# Reshaping a minibinder for a PadR-family regulator

The target was a PadR-family transcriptional regulator from the TACK group of archaea: MIPMPRSYHGHGALRGLVLWVLSQSPANGAEIISTIEKMWWGLWRPSPGAVYPLLSSMAEEGVISRGPDGRYELTERGRRELEESYWVPQRKPMSVDVAIEELDGYVRYLEEVRGSGSLAGRGKRIAEIAERLRRLSEDA

The starting design was a 65-residue minibinder: ETHREIFKELIELLKDFGASDDEMVEYGSQFMNLIRNGASPEALRKFKEDVEKFLEEAQEIAANQ

The predicted pose of the binder on its target:
Amino acid sequence: MIPMPRSYHGHGALRGLVLWVLSQSPANGAEIISTIEKMWWGLWRPSPGAVYPLLSSMAEEGVISRGPDGRYELTERGRRELEESYWVPQRKPMSVDVAIEELDGYVRYLEEVRGSGSLAGRGKRIAEIAERLRRLSEDA
Amino acid sequence: ETHREIFKELIELLKDFGASDDEMVEYGSQFMNLIRNGASPEALRKFKEDVEKFLEEAQEIAANQ
């Protein structure tokens, strides 16, 4: 059972759930995604394109901090936010900047899982995507 | 089990409407709170139907802009 505080509008629901997960134990982005997937009975998982930019902004705001092992934990400010938590559904308008942020999130996810051998046999596919991205950067 | 099946239907509905991750968490958490508070399968299906109606109305409003 997941307690989801909803006392006030202000922040997105994913941010509140991330705070909750980190209140239970430190975690990196991939571990946060896996934990949320388990909480949803394996029927849904948040996207790395949403989670990693969110973690970056939360760290910049001082509500979480990143330890030397790459795991995040709540700061004092983060614990207060969780205790007073509220959120409202958000829809980010699609834009070039949003798309780039989401791509970065997927790359960071892949970097975090590569130690498990999860990238085995996928190098060619990754190289093809990298070439497409390189061409885009030349046109900018 | 019935709760899991209705939850799966809710998740599929939200995906079909292009729900953001925030919307997935919002409605999924409300569903879980209903279960924690003892909601019947009928109440859970009603919640799903209410979410569907809300999303359809929001899409209609956006389409008229």
């Amino acid at each position: 059972m997941i307690p989801m505080p909803r006392s006030y509008h202000g922040h997105g629901a994913l941010r509140g759930l991330v705070l909750w997960v980190l209140s239970q134990s430190p975690a990196n982005g991939a571990e946060i995604i896996s934990t949320i997937e388990k909480m949803w009975w394996g029927l849904w998982r948040p996207s790395p394109g949403a989670v990693y930019p969110l973690l970056s902004s939360m760290a910049e705001e001082g509500v979480i901090s990143r330890g030397p092992d790459g795991r995040y934990e709540l700061t004092e400010r983060g614990r207060r936010e969780l205790e007073e938590s509220y959120w409202v559904p958000q829809r980010k308008p699609m834009s070039v900047d949003v798309a780039i942020e989401e791509l970065d999130g997927y790359v960071r996810y892949l970097e975090e899982v590569r130690g498990s051998g999860s990238l085995a046999g996928r190098g060619k596919r990754i190289a093809e995507i990298a070439e497409r991205l390189r061409r885009l950067s030349e046109d900018a | 089990e019935t709760h899991r099946e209705i939850f799966k239907e809710l998740i599929e509905l939200l995906k079909d409407f292009g729900a953001s991750d925030d919307e997935m968490v919002e409605y999924g958490s409300q569903f879980m709170n209903l279960i924690r508070n003892g909601a019947s399968p009928e109440a859970l299906r009603k919640f799903k139907e209410d979410v569907e109606k809300f999303l359809e109305e929001a899409q209609e409003i956006a389409a008229n802009q």

The site combined a hydrophobic patch (target Trp40, Trp41, Leu43 and Trp44), the beginning of a helix at target Ala13 and Leu14, and a loop carrying target Pro89, Gln90 and Arg91. The binder met it mainly with the first two of its three helices.

All structures and binding changes here are computational predictions, not laboratory observations. Each variant added swaps to the template, meaning the best binder up to that point.

## 1. Arg4→Glu and Ile11→Ala

The predicted verdict on Arg4→Glu with Ile11→Ala was sharply reduced binding. Glu4 still lay against target Trp41 but lost arginine's hydrogen bond to that residue's backbone. Ala11 fell short of target Trp40 and Trp44, which isoleucine had reached. Either loss on the first helix could have been responsible, and the starting design remained the template.

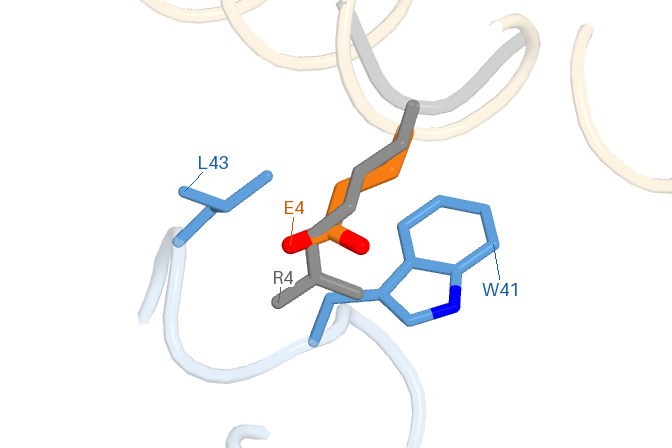
Arg4→Glu beside target Trp41 and Leu43, with the old side chain gray, the new one orange and target residues blue. The close-ups each come from a single predicted structure, whose polar contacts are dashed; a bond that most other predictions lack is treated as absent in the text.

## 2. Asp22→Tyr and Arg36→Phe

Carrying Asp22→Tyr and Arg36→Phe, the binder was expected to attach far less firmly. Its Asp22 had hydrogen-bonded to the backbone of target Ala13 and Leu14, while its Arg36 had no lasting contact. A small carboxylate suits the exposed amides at the start of a helix, making the tyrosine the likelier culprit. However, the variant could not be placed reliably, so its contacts were unknown.

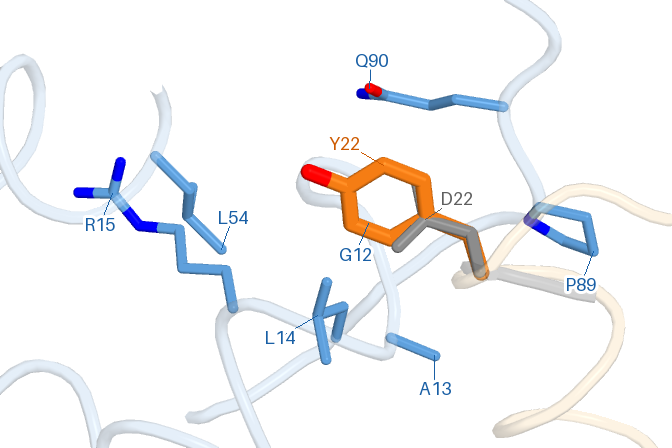
Asp22→Tyr near target Gly12, Ala13 and Leu14, with the variant overlaid on the template's pose.

## 3. Asp21→Ala and Asn33→Asp

Once Asp21→Ala and Asn33→Asp were introduced, the modelled binder became neither appreciably tighter nor weaker. Ala21 kept contact with target Trp44 but gave up Pro46, Ala50 and the hydrogen bonds to Ser47. Binder position 33 stayed off the interface. Those hydrogen bonds seemed dispensable, though neither swap was kept.

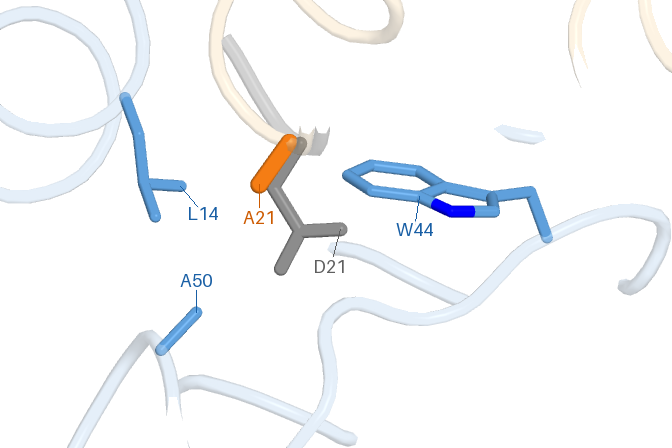
Asp21→Ala near target Leu14, Trp44 and Ala50, with the old binder overlaid on the new pose.

## 4. Asp21→Tyr

Introduced alone, Asp21→Tyr severely impaired predicted binding. Tyrosine still touched target Trp44 and Ala50 and hydrogen-bonded to Ser47, but lost Pro46 and the bond to Ser47's backbone. Binder Glu26 also parted from target Arg6. Since alanine had been tolerated here, the ring's bulk was a likelier problem than the missing charge.

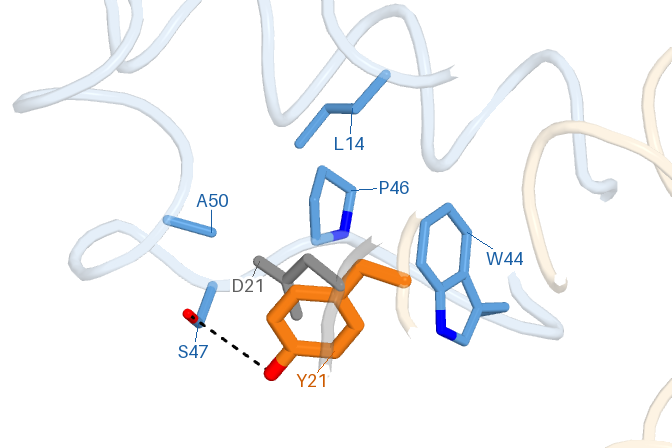
Asp21→Tyr among target Trp44, Pro46, Ser47 and Ala50.

## 5. Glu23→Met and Ile35→Leu

Glu23→Met with Ile35→Leu probably made little difference, according to the prediction. Uncharged Met23 could not keep the salt bridge to target Arg91, while Leu35 rested on target Trp41 as isoleucine had. The bridge from binder Glu26 to target Arg6 disappeared too, suggesting that neither charge pair was essential. The template stayed the same.

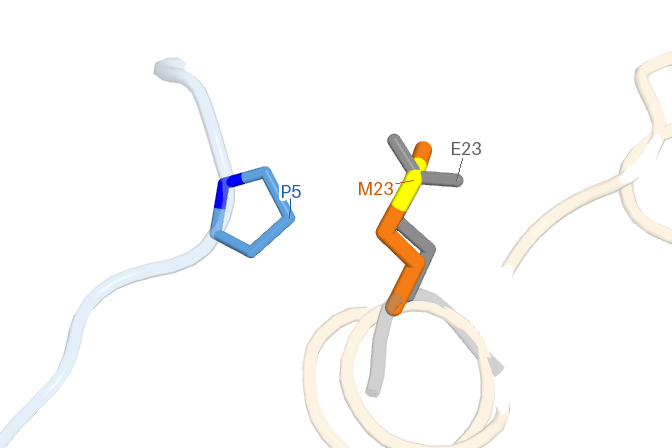
Glu23→Met near target Pro5, with the old binder superimposed on the new pose.

## 6. Gly28→Phe and Arg36→Ala

Checked in silico, Gly28→Phe with Arg36→Ala looked like a major downgrade. Gly28 had only grazed target Trp40, whereas phenylalanine pressed against it, and binder Glu26 lost hold of target Arg6. Binder position 36 made no persistent contact in either form. The ring may have crowded a spot where glycine allowed a close approach, though the two swaps were not separated.

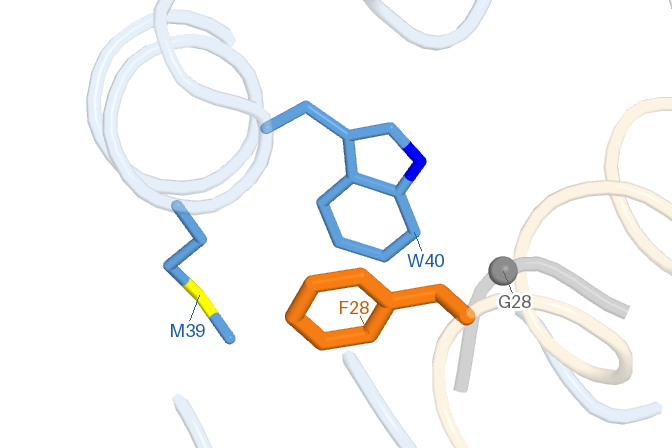
Gly28→Phe beside target Met39 and Trp40.

## 7. Met24→His and Gln59→Glu

For Met24→His with Gln59→Glu, the computed verdict was improved binding, and this variant became the template. His24 preserved methionine's contact with target Trp44 and added a hydrogen bond to it, as a flat ring with polar nitrogens can. Binder Ile11 now reached target Leu43, and binder Lys15 bonded to that leucine's backbone, although the link to target Arg6 was lost. With binder position 59 off the interface, histidine was the more plausible, but unproven, contributor.

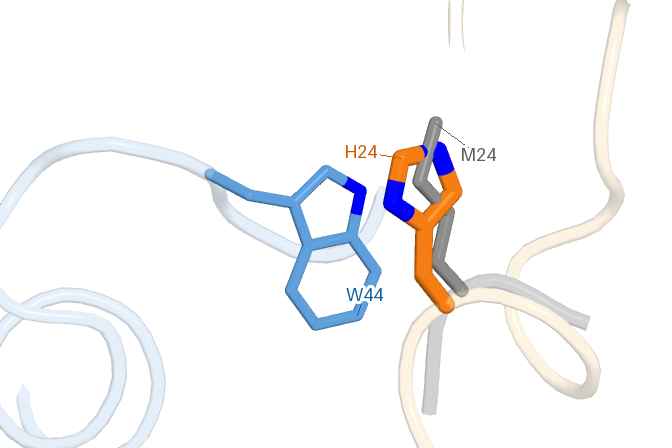
Met24→His next to target Trp44.

## 8. His24→Met and Ala58→Glu

With His24→Met and Ala58→Glu, the binder was predicted to hold on less firmly than the new template. Methionine still leaned on target Trp44 but made no hydrogen bond to it, and binder Lys15 lost its bond to target Leu43. This fitted a useful role for histidine, which was retained. Still, binder Glu58 could have mattered even without a stable target contact.

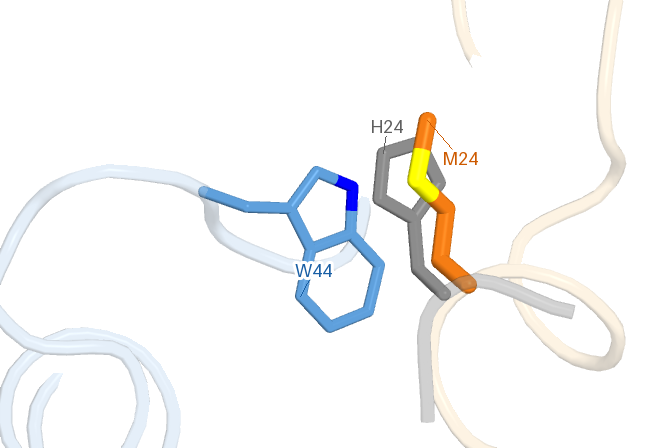
His24→Met next to target Trp44.

## 9. Ser29→Leu

Once Ser29→Leu was in place, the design became a tighter binder in the model and took over as the template. Serine had scarcely reached target Trp40, but leucine settled against it. Binder Ile11 and Met32 also gained contact with that ring, the latter leaving target Trp41. This lone swap earned the credit, probably by enclosing the tryptophan in a fuller hydrophobic cluster.

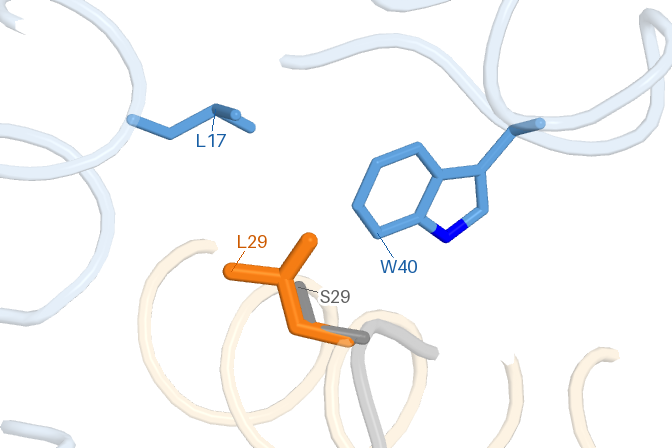
Ser29→Leu beside target Leu17 and Trp40.

## 10. Lys8→Gln and Glu23→Asp

Added to this template, Lys8→Gln and Glu23→Asp had essentially no effect on predicted binding and were not kept. Gln8 lay against target Leu43 as lysine had, so that contact apparently needed no charge. The shorter Asp23 lost the salt bridge to target Arg91, and binder Gly18 and Ser20 also let go of that arginine, at little apparent cost.

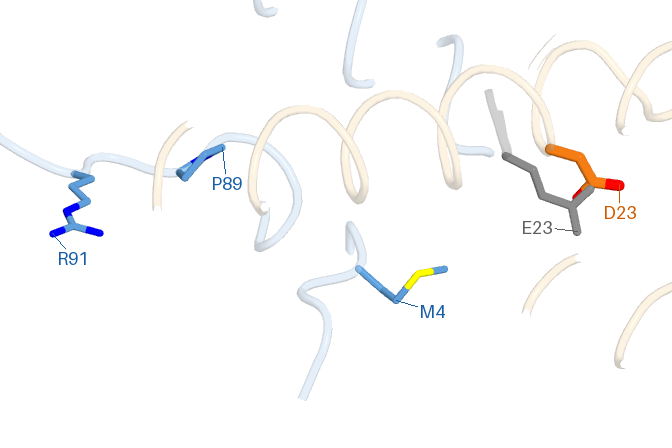
Glu23→Asp near target Met4, Pro89 and Arg91.

## 11. Lys15→Arg and Ala19→Ser

Lys15→Arg with Ala19→Ser probably left binding about where it was, the model suggested, so the template stood. Arg15 did not reproduce lysine's hydrogen bond to the backbone of target Leu43. Ser19 lost alanine's faint touch on target Arg91, and binder Glu23 lost its salt bridge there. Such polar links may have been worth little because water could replace them.

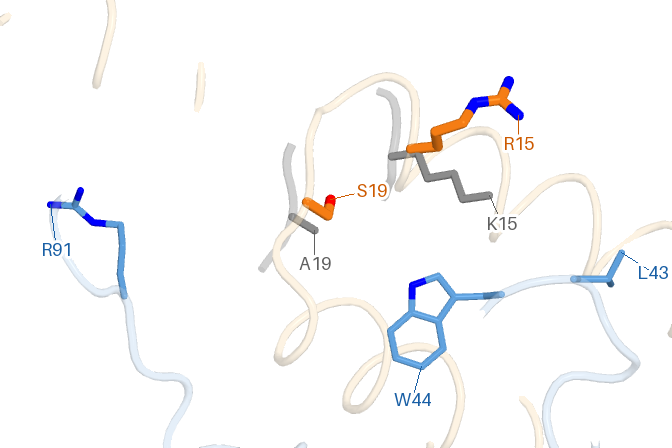
Lys15→Arg and Ala19→Ser with target Leu43, Trp44 and Arg91.

## 12. Asp21→Leu and Glu23→Tyr

In the calculations, Asp21→Leu with Glu23→Tyr looked like a steep downgrade. Leu21 touched target Leu14, Trp44 and Pro46 but made no hydrogen bonds to Ser47. Tyr23 traded target Arg91 for Pro5, and binder Glu26 left target Pro89. Both swapped positions had shed their charges harmlessly before, so poor accommodation of one or both new shapes seemed the better explanation.

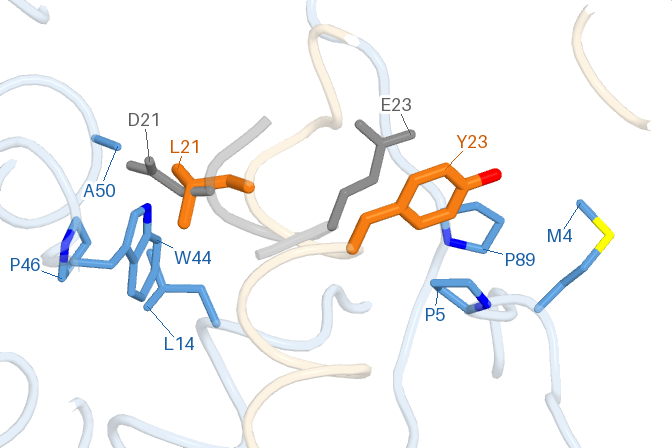
Asp21→Leu and Glu23→Tyr among target Pro5, Leu14, Trp44 and Pro46.

## 13. Asp21→Glu and Glu26→Ala

The modelled verdict on Asp21→Glu with Glu26→Ala was roughly unchanged binding, and neither was carried forward. Glu21 kept a hydrogen bond to the backbone of target Ser47 and touched Ala50 instead of Trp44 and Pro46. Ala26 met target Pro5 rather than Pro89. A flexible polar chain apparently fitted at binder position 21, and position 26 seemed not to need its acid.

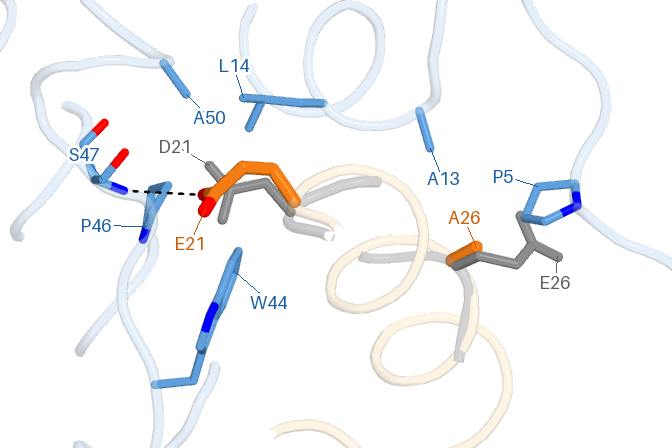
Asp21→Glu and Glu26→Ala near target Pro5, Ser47 and Ala50, with the old binder overlaid on the new pose.

## 14. Asp22→Phe

Carrying only Asp22→Phe, the binder was predicted to attach much less firmly. Aspartate had nestled against target Gly12 and Pro89 while hydrogen-bonding to the backbone of target Ala13, Leu14 and Gln90. Phenylalanine made none of those bonds and lay against target Gly10 and His11 instead. Binder Gly18 and Ser20 also lost their grip on the target's loop. The aspartate appeared to be an anchor that an aromatic ring could not replace.

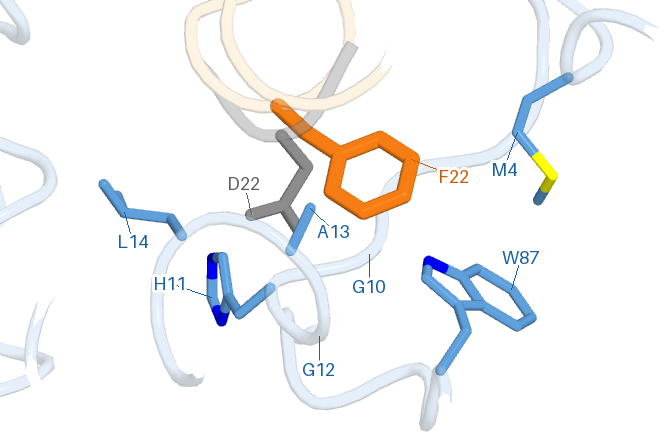
Asp22→Phe near target Gly10, His11, Gly12, Ala13 and Leu14.

## 15. Ser20→Asn and Val25→Ile

Once Ser20→Asn and Val25→Ile went in, the design became a weaker binder by prediction. Asn20 kept the hydrogen bond to the backbone of target Gln90 but lost contact with Arg91. Ile25 retained valine's target partners, Ala13, Leu14, Leu17 and Trp44, and added Trp40. The contacts did not clearly explain the decline, although the extra carbon might have overfilled a snug pocket.

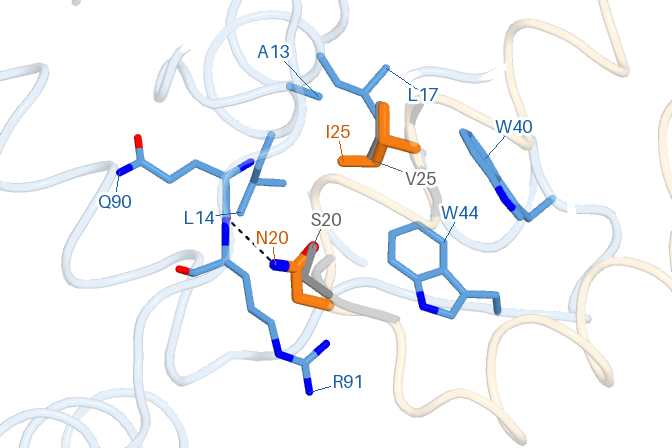
Val25→Ile and Ser20→Asn with target Ala13, Leu14, Leu17, Trp40, Trp44, Gln90 and Arg91.

## 16. Ala19→Arg and Leu29→His

Placed in the template together, Ala19→Arg and Leu29→His greatly impaired computed binding. Arg19 found no stable partner, and His29 left target Trp40 for Tyr86 and Trp87. Binder Ile11 lost target Trp40 and Leu43, while binder Gly18 lost its bond to target Arg91. The more polar histidine may have broken up the hydrophobic cluster, though a new positive charge near target Arg91 could also have hurt.

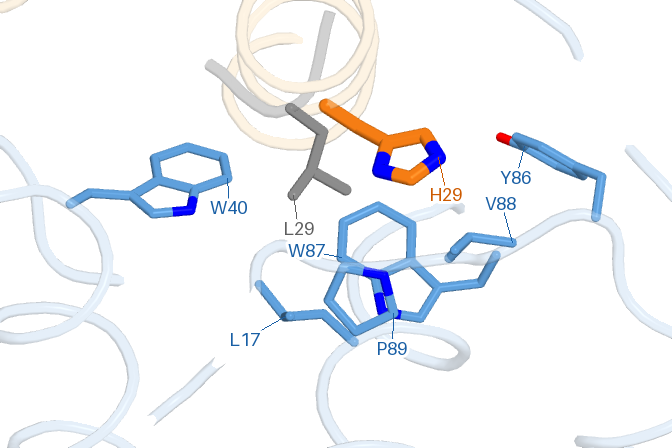
Leu29→His among target Leu17, Trp40, Tyr86 and Trp87.

## 17. His24→Met and Pro41→Leu

His24→Met with Pro41→Leu probably made no real difference, going by the prediction, and the template was retained. Met24 stayed against target Trp44 without the hydrogen bond, but its backbone bonded to target Trp40. Binder Leu41, like the proline, had no lasting target contact. Binder Tyr27 and Val51 newly reached target Ile2, perhaps offsetting the loss. Any advantage of histidine therefore seemed to depend on context.

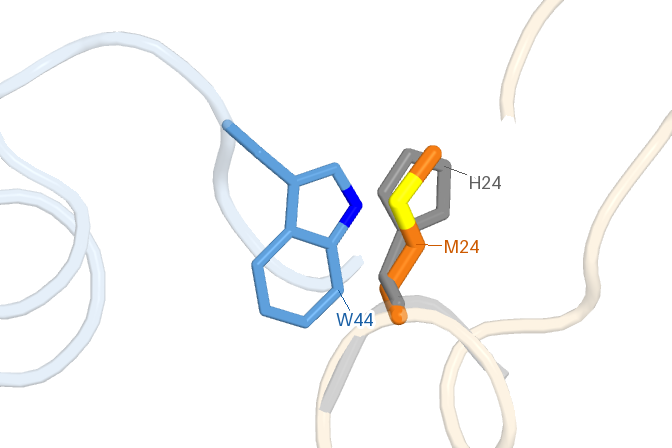
His24→Met alongside target Trp44.

## The best design and what this target wants

The best design was variant 9, which carried Met24→His, Ser29→Leu and Gln59→Glu: ETHREIFKELIELLKDFGASDDEHVEYGLQFMNLIRNGASPEALRKFKEDVEKFLEEAEEIAANQ

It was predicted to bind far better than the starting design, and its interface was modelled with confidence.

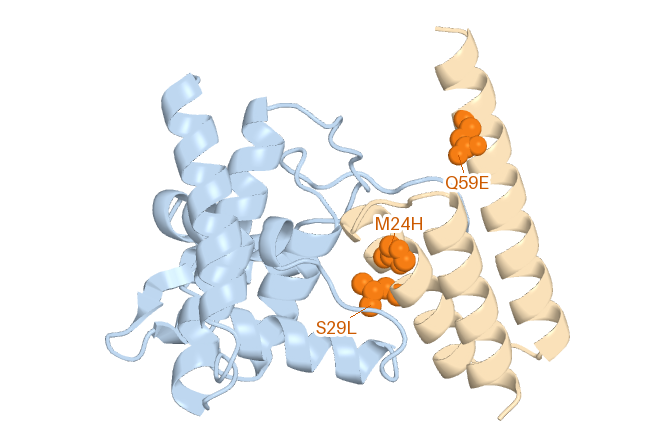
The whole final complex, with the target pale blue, the binder pale orange and the side chains changed from the start as orange spheres.

The predictions favored a binder that anchored to the target's backbone and covered its tryptophans. The clearest evidence supported binder Asp22, a small acid at the start of the target's Ala13 helix, and binder Leu29, an aliphatic side chain against target Trp40. Paired swaps gave more tentative support to binder Ile11 for hydrophobic reach, Val25 for a compact fit and Gly28 for clearance. Binder His24 offered both packing and a hydrogen bond to target Trp44, although a methionine variant matched it in one setting. Binder Arg4 may have helped at target Trp41, while binder Phe7 covered the same patch but was never varied.

The predictions disfavored aromatic rings at binder positions 21 and 22, and possibly bulk at 28 or a polar side chain at 29. Position 21 tolerated alanine or glutamate, whereas leucine there, paired with tyrosine at 23, fared badly. Salt bridges to target Arg6 and Arg91 appeared expendable. Overall, the models favored side chains sized to the available space over larger ones that merely touched more of the target.